Engineer: The target is an acylphosphatase from Echinimonadaceae: MSQAAFKGYISGLVQGVGFRFHTMQKAQQLYLNGYAENLADGRVCVYAEGEMNHLQNLVDWLEEGPPSAQVSTITVEWQEQIGIEGFDIR

The starting antibody Fv, numbered sequentially along each chain, is: VH: EVQLVESGGGLVQPGGSLRLSCAASGFTLISHRMHWVRQAPGKGLEWVASIHPNTGGISYADSVKGRFTISADTSKNTAYLQMNSLRAEDTAVYYCARHPRLSSGVTYRLGPDYWGQGTLVTVSS VL: DIQMTQSPSSLSASVGDRVTITCRASQSLYYIAVAWYQQKPGKAPKLLIYSTDNLQSGVPSRFSGSRSGTDFTLTISSLQPEDFATYYCQQGGSNKFLTFGQGTKVELK

Backbone model:
């Protein structure tokens, strides 16, 4: 499986609902490195890198989000890896 | 080519049951959130239920909670709607619809992009 | 829950007319966006516009979408005979449920 990375921007009721924490948990289950952060405009930004199939599974999960989240839209930009170790909440 | 084919509709008495099927082709069902949306004769569109087979996420409209069950069999590339305790107000054409996947490039996803032809359910005494 | 109220419920227009259909969201939230669907009698709905103003592939450029506050608008710049149909908006503010407007029937004079 090929190695890849993406940066995703998630809109909706996505801050203050455990989104970043659950994203970290899911990324760890999928052996993905990166970070999740709240943006000032109310979105969550997720960067992830690793195996393409695992990244696609993370994208699928981000459309669902944790139980208390309501995801409206996601923008996903595929990019080159930047070489992050672990998965950080920012 | 993406196709969705609903089946299993028919005439049923109040209190009865039906199981609707949505056979998908041209894409892998496990990767997409799927919806059931119904339309009563001469009326507008009403969302019924959704499932994301990969994540296990399931949601129901309040009007059908406890009576309908959405499911998917990914080995058959098919989604299902089990309808129990049917009422006259459940009479409608039932569509299955696909939510687009965000696996390619920058995309913005809001709801279903492909719909089946529908299957008619008539609940009548 | 976010409710979408469409107006008008029906309209009559001539070929070549500019047609405008509005959906109003019940709440003013930054993340609300809409999709627009066309449905002809006896057929399934067809996606026209996603994410408020993005044209779906294969849809003629005479269709466009816009937003002003809680008002979302579908515009047909020059109505064609094949545009006789009912149009629905659908809000995309929640992945947990879909909400459709009541529909607008566009009839040719």
């Amino acid at each position: 499986m090929s190695q890849a990375a993406f940066k995703g921007y998630i809109s909706g009721l996505v801050q203050g609902v455990g989104f970043r924490f659950h994203t970290m948990q899911k990324a760890q289950q999928l052996y993905l490195n990166g970070y999740a952060e709240n943006l000032a405009d109310g979105r969550v930004c997720v960067y992830a890198e690793g195996e393409m199939n695992h990244l696609q599974n993370l994208v699928d999960w981000l459309e669902e989000g944790p139980p208390s989240a309501q995801v409206s839209t996601i923008t996903v930009e595929w990019q080159e890896q930047i070489g992050i170790e672990g998965f950080d909440i920012r | 080519e993406v196709q969705l084919v609903e089946s299993g509709g028919g005439l049923v008495q109040p209190g009865g049951s039906l199981r609707l099927s949505c056979a998908a082709s041209g894409f892998t069902l496990i990767s997409h959130r799927m919806h059931w949306v119904r339309q009563a004769p001469g009326k507008g569109l009403e969302w019924v239920a959704s499932i994301h087979p990969n994540t296990g996420g399931i949601s129901y409209a309040d009007s059908v909670k406890g009576r309908f069950t959405i499911s998917a069999d990914t080995s058959k590339n098919t989604a299902y709607l089990q309808m129990n305790s049917l009422r006259a107000e459940d009479t409608a054409v039932y569509y299955c619809a696909r939510h687009p996947r965000l696996s390619s490039g920058v995309t913005y996803r809001l709801g279903p992009d492909y719909w089946g032809q529908g299957t008619l359910v008539t609940v009548s005494s | 829950d976010i409710q979408m109220t469409q107006s008008p419920s029906s309209l009559s227009a001539s070929v070549g007319d500019r047609v405008t259909i509005t959906c109003r969201a019940s709440q003013s939230l930054y993340y609300i966006a809409v999709a627009w669907y066309q449905q002809k009698p006896g057929k399934a709905p067809k996606l026209l516009i996603y994410s408020t103003d993005n044209l779906q592939s294969g849809v003629p450029s005479r269709f466009s979408g816009s937003r002003s506050g809680t008002d979302f608008t579908l515009t047909i710049s020059s109505l064609q005979p094949e545009d006789f149909a009912t149009y629905y908006c659908q809000q995309g503010g929640s992945n947990k449920f879909l909400t459709f407007g009541q529909g607008t029937k566009v009839e040719l004079k």

How does it sit?

Analyst: VH R33 and R101 form salt bridges with the target's helical E64 and D60, while VH L102 rests against V59, E63 and I74. VL grips target strand residues around S11 and S72. All structures and binding changes here are computed, with no confirmation by measurement.

Engineer: What about K to R at VL position 96? The lysine makes a salt bridge and a hydrogen bond with target E64.

Analyst: It is predicted to be deleterious. No reliable pose emerges, so it is unclear why keeping the charge is not enough.

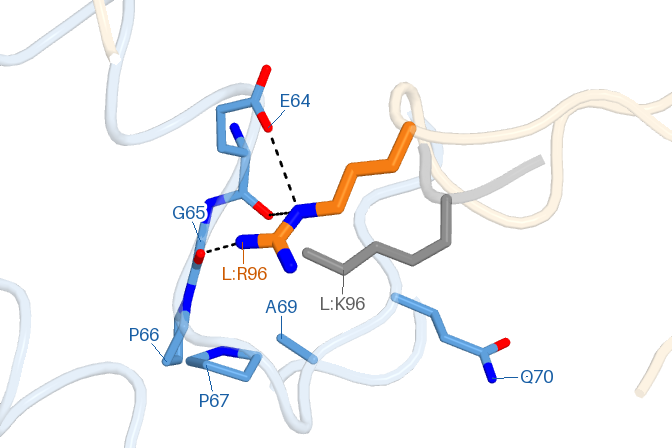
VL K to R at position 96 near target E64 and P66, with the old side chain gray, the new orange and target residues blue. Only one of the repeated predictions is pictured each time, with dashes for its possible hydrogen bonds; a bond that most other predictions lack is treated as absent in the text.

Engineer: Next come S to T at VH position 103 and Y to F at VL position 31. The serine grazes target Q56 and W78; the tyrosine lies against S11, G12, L13 and S72.

Analyst: This candidate is predicted to bind worse. Its pose is uncertain, and neither mutation can be singled out.

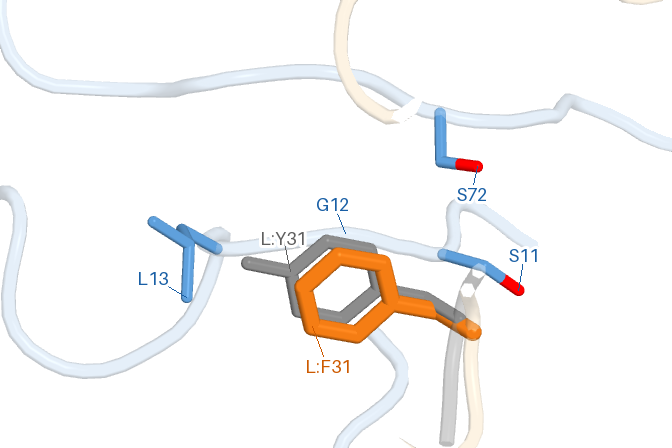
VL Y to F at position 31, with target S11, G12, L13 and S72.

Engineer: Suppose that same VH mutation accompanies G to S at VH position 57, which just brushes target E64?

Analyst: The predicted effect is negative, without a dependable pose. The shared threonine is a suspect, but never appears alone.

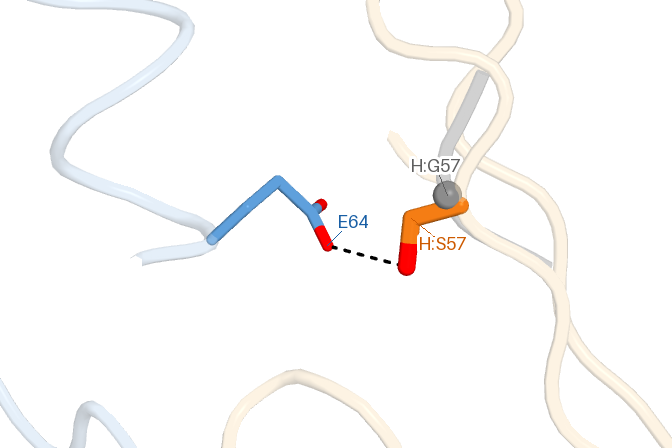
VH G to S at position 57, beside target E64.

Engineer: And T to Y at VH position 107 with Y to D at VL position 30? The threonine skims target I74 and T75; the tyrosine hydrogen-bonds to the G12 and G42 backbones.

Analyst: They are predicted to destabilize the complex. The pose is unresolved, though aspartate might sit poorly near target D41.

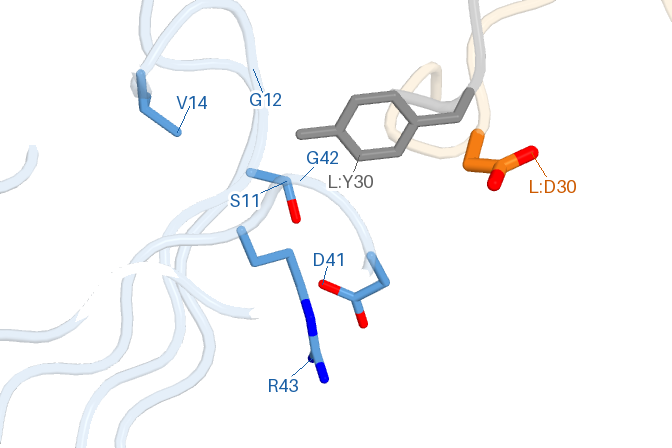
VL Y to D at position 30, overlaid on the earlier pose near target G12, D41 and G42.

Engineer: What of S to P at position 103 and V to R at position 106 in VH, which lightly touch target Q56, W78 and V76?

Analyst: The pair is predicted to be harmful. Proline could constrain the loop, but no trustworthy pose supports an explanation.

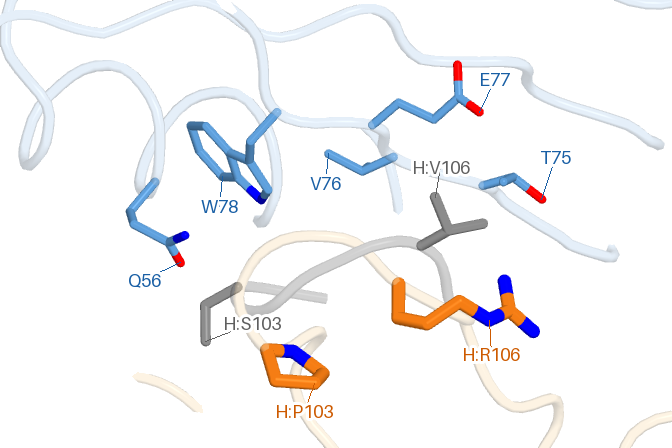
VH S to P at position 103 and V to R at position 106, near target Q56, V76 and W78.

Engineer: Consider S to I at VH position 104 and G to A at VL position 93. The serine hardly reaches target W78; the glycine skims Q70, V71 and S72.

Analyst: This candidate is predicted to stabilize the complex and becomes the reference. Isoleucine nestles among target F6, L55, V59, V76 and W78, while alanine's contacts stay marginal. Covering that hydrophobic patch plausibly helps, although the mutations arrive together.

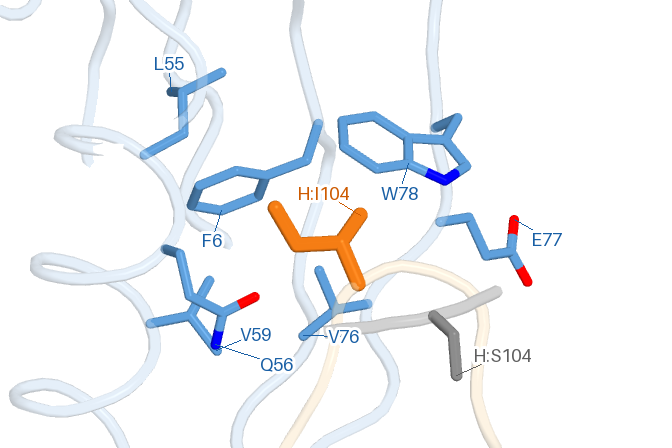
VH S to I at position 104, with target F6, L55, V59, V76 and W78.

Engineer: How does R to Y at VH position 33 fare? The arginine pairs with target E64.

Analyst: It is predicted to bind worse than the reference. Tyrosine leans on E63 instead, which probably cannot repay the lost salt bridge.

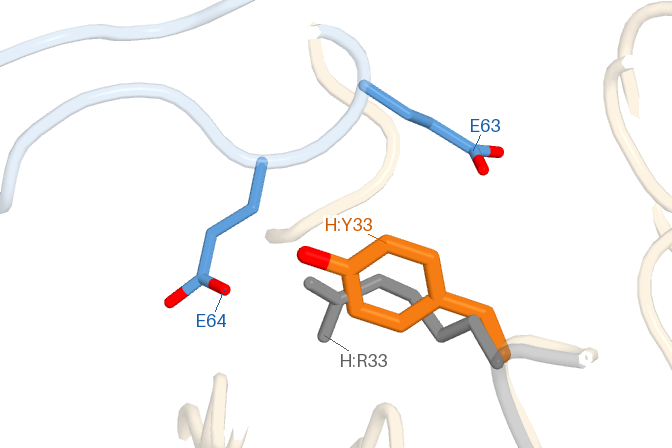
VH R to Y at position 33, beside target E63 and E64.

Engineer: Take H to M at position 99 and G to I at position 105 in VH. The histidine grazes target E63; the glycine bonds backbone to backbone with V76.

Analyst: The predicted effect is negative. Neither replacement holds a steady contact, and VH I104 loses target F6 and L55. Bulk at 105 may distort the loop, though methionine could contribute.

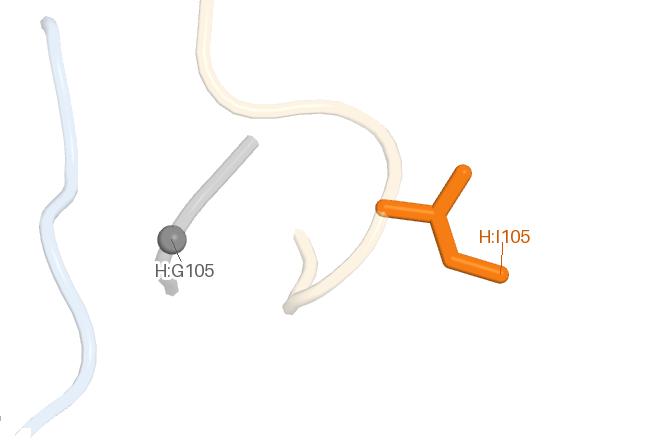
VH G to I at position 105, with the old binder overlaid on the new pose and no target residue near enough to draw.

Engineer: And Y to S at VH position 108, where the ring lies against target E63, T73 and I74?

Analyst: It is predicted to be strongly beneficial, giving a new reference. Serine hydrogen-bonds to the I74 backbone through both its own backbone and its hydroxyl. VH V106 gains a backbone bond to V76, and VH T107 a hydrogen bond to T75. Removing the ring apparently lets CDR-H3 pair with this target strand.

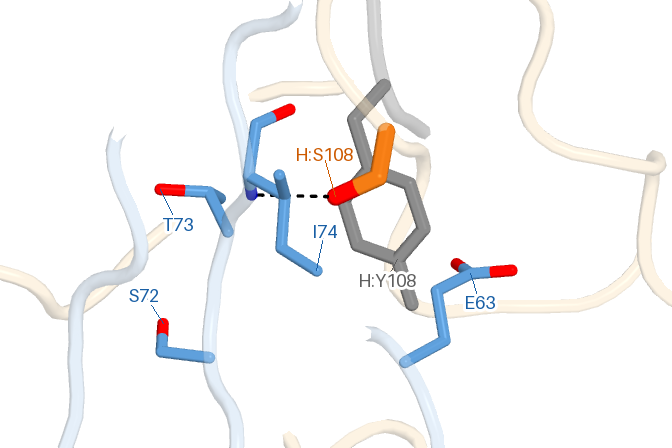
VH Y to S at position 108, with target E63, T73 and I74.

Engineer: What about I to S at position 104 with S to Y at position 108 in VH? These residues hold the target's hydrophobic patch and I74, respectively.

Analyst: The double reversion is predicted to bind far worse. Serine has no stable contact, tyrosine rests on T73, and VH V106 loses its bond to V76. Both anchors appear to be gone.

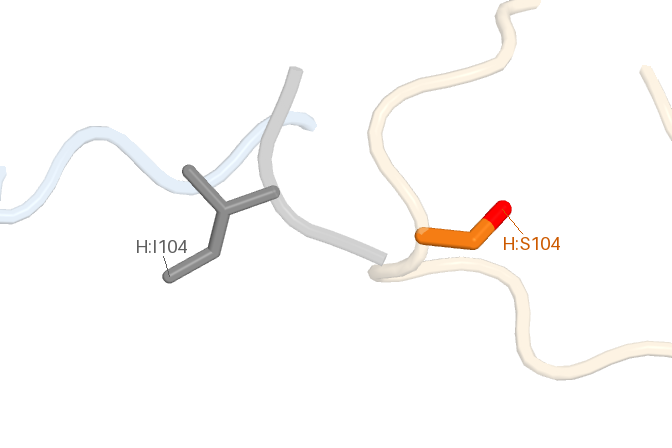
VH I to S at position 104, with the old binder overlaid on the new pose and no target residue within drawing range.

Engineer: Then L to I at VH position 102? Leucine contacts target V59, E63, I74 and V76, and its backbone bonds to Q56.

Analyst: It is predicted to be deleterious. Isoleucine keeps those contacts except E63, suggesting that branching nearer the backbone fits less well.

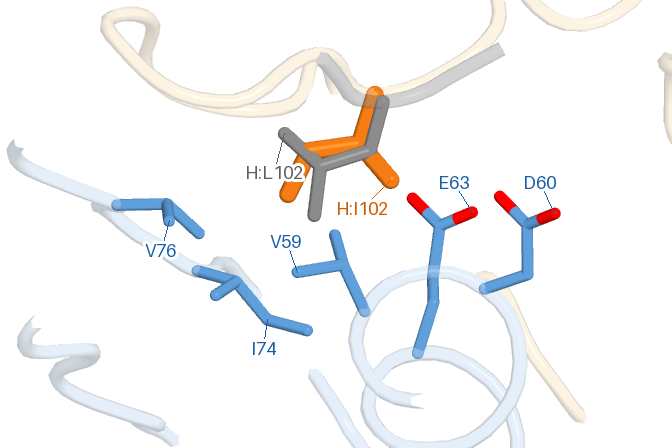
VH L to I at position 102, among target V59, E63, I74 and V76.

Engineer: Now V to S at VH position 106 and A to L at VL position 33. The valine's backbone bonds to target V76; the alanine scarcely meets T73.

Analyst: Together they are predicted to be helpful, and both enter the reference. Serine preserves the backbone bond, and leucine settles against T73. That added packing may help, but the credit cannot be divided.

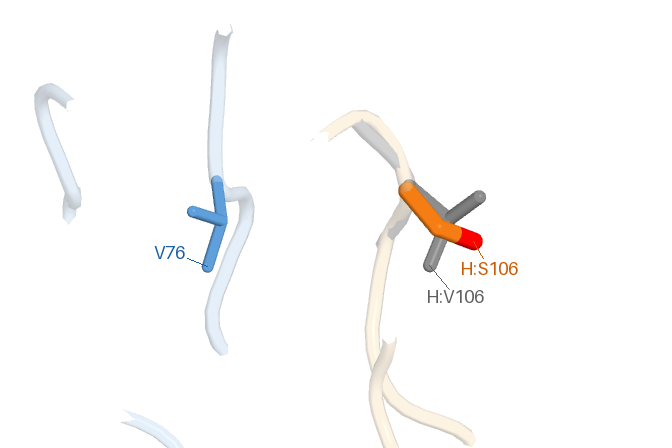
VH V to S at position 106, beside target V76.

Engineer: What happens with I to V at position 104 and T to Y at position 107 in VH? The isoleucine covers the hydrophobic patch; the threonine hydrogen-bonds to target T75.

Analyst: They are predicted to destabilize the complex greatly. Valine misses L55 and V59 and loses a backbone bond to W78, while tyrosine merely rests on T75. Either weakened packing or lost hydrogen bonds could be responsible.

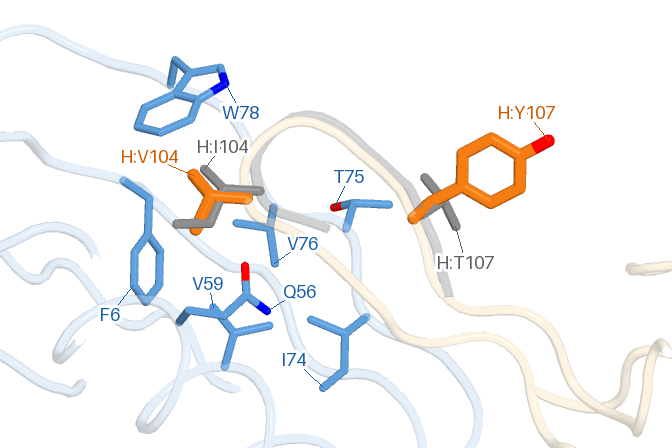
VH I to V at position 104 and T to Y at position 107, with target F6, V59, T75 and W78.

Engineer: And S to L at VH position 108 with Y to I at VL position 31? The serine bonds to target I74; the tyrosine covers G12, L13 and S72.

Analyst: This candidate is predicted to be harmful. Leucine retains the backbone pairing and adds packing, but lacks the hydroxyl bond. Isoleucine keeps only a backbone bond to S72. Either loss may matter.

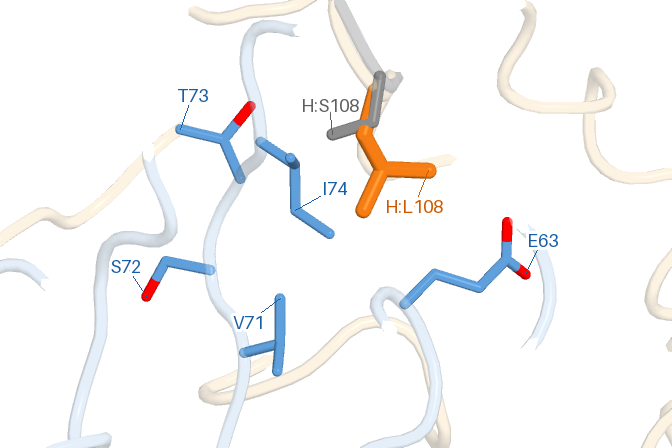
VH S to L at position 108, near target E63, T73 and I74.

Engineer: How about S to M at VH position 106, backbone-bonded to target V76, plus Y to V at VL position 30, which touches S11 and R43?

Analyst: The pair is predicted to be neutral, so the reference stands. Methionine keeps the bond, as expected for a backbone contact. Valine makes no lasting contact, hinting that the tyrosine contributes little here.

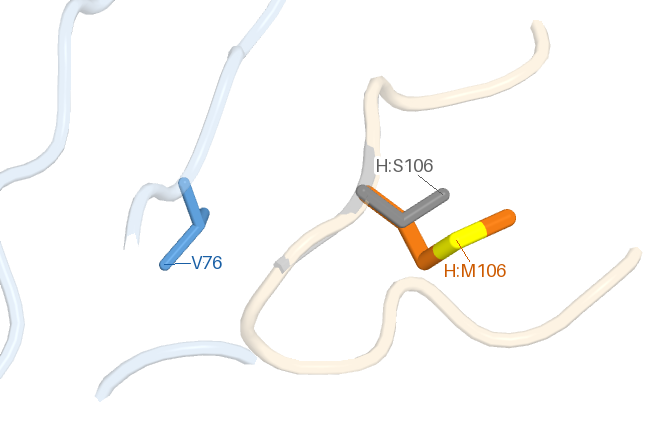
VH S to M at position 106, next to target V76.

Engineer: Consider L to N at VH position 110 and L to I at VL position 33. These leucines rest on target S72 and T73, respectively.

Analyst: The predicted effect is positive, and both are carried forward. Asparagine has no steady contact, and isoleucine only grazes S72 and T73. Elsewhere, VH T55 gains a hydrogen bond to E64 and VL K96 one to the P66 backbone, but the contacts do not clearly explain the gain.

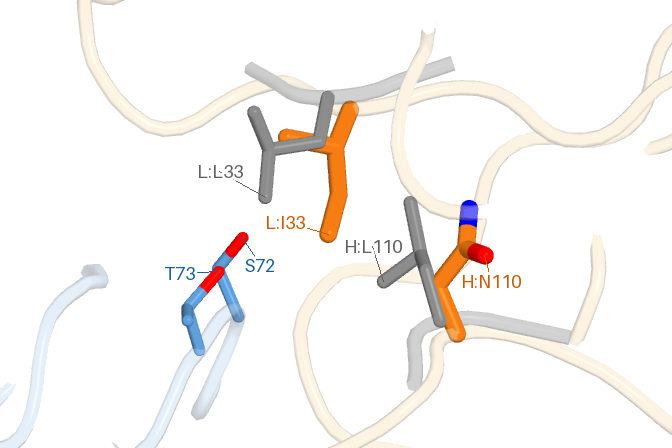
VL L to I at position 33 and VH L to N at position 110, near target S72 and T73.

Engineer: And Y to Q at position 30 with N to H at position 95 in VL? The tyrosine now only skims the target around G12 and G42; the asparagine hydrogen-bonds to E63.

Analyst: They are predicted to be harmless but no improvement, leaving the reference unchanged. Glutamine finds no steady partner, and histidine lies against E63. New VL S94 contacts with E64 may offset bonds lost by VL K96.

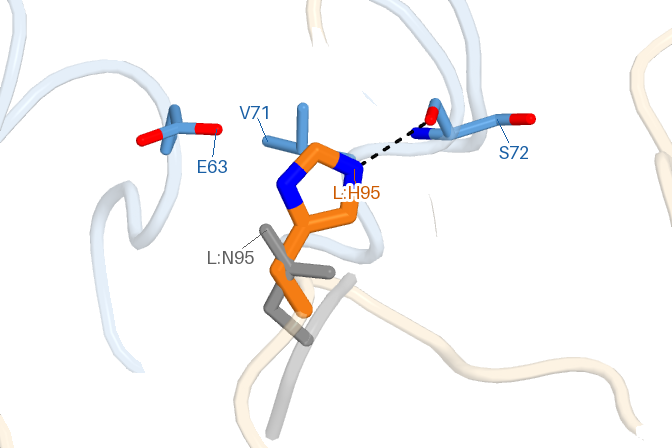
VL N to H at position 95, with target E63, V71 and S72.

Engineer: Which design is best overall?

Analyst: It carries VH I104, S106, S108 and N110 with VL I33 and A93, and is predicted to bind far better than the start, with a confidently modelled interface: VH: EVQLVESGGGLVQPGGSLRLSCAASGFTLISHRMHWVRQAPGKGLEWVASIHPNTGGISYADSVKGRFTISADTSKNTAYLQMNSLRAEDTAVYYCARHPRLSIGSTSRNGPDYWGQGTLVTVSS VL: DIQMTQSPSSLSASVGDRVTITCRASQSLYYIIVAWYQQKPGKAPKLLIYSTDNLQSGVPSRFSGSRSGTDFTLTISSLQPEDFATYYCQQGASNKFLTFGQGTKVELK

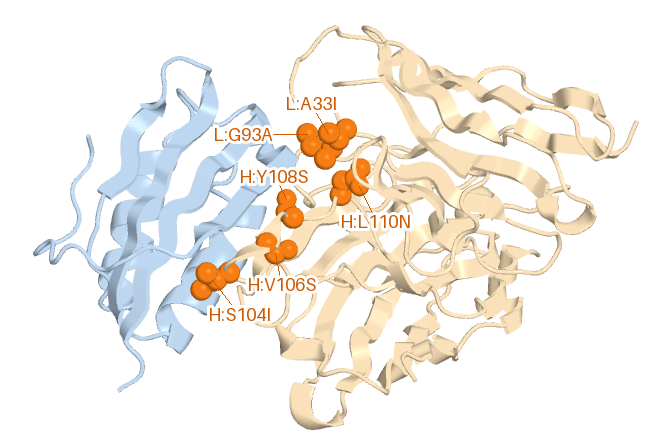
The whole final complex, with the target pale blue, the binder pale orange and side chains that differ from the start as orange spheres.

Engineer: What does this target want from a binder?

Analyst: The predictions favor hydrophobic VH I104 on the patch formed by target F6, L55, V59, V76 and W78, with VH L102 alongside. They favor CDR-H3 pairing with the target strand from I74 to V76, using G105 and the small hydroxyl-bearing T107 and S108. VH R33 and R101 supply positive charge for the acidic helix, while VL Y31 and K96 hold the neighboring strands and loop.

VH 106 and VL 30 appear more tolerant. The predictions argue against tyrosine at VH 33 or 108, isoleucine at VH 102 and arginine at VL 96. Shrinking VH 104, enlarging VH 105 or 107, and replacing VH S103 or VL Y31 also look unfavorable, though that evidence comes only from combined mutations.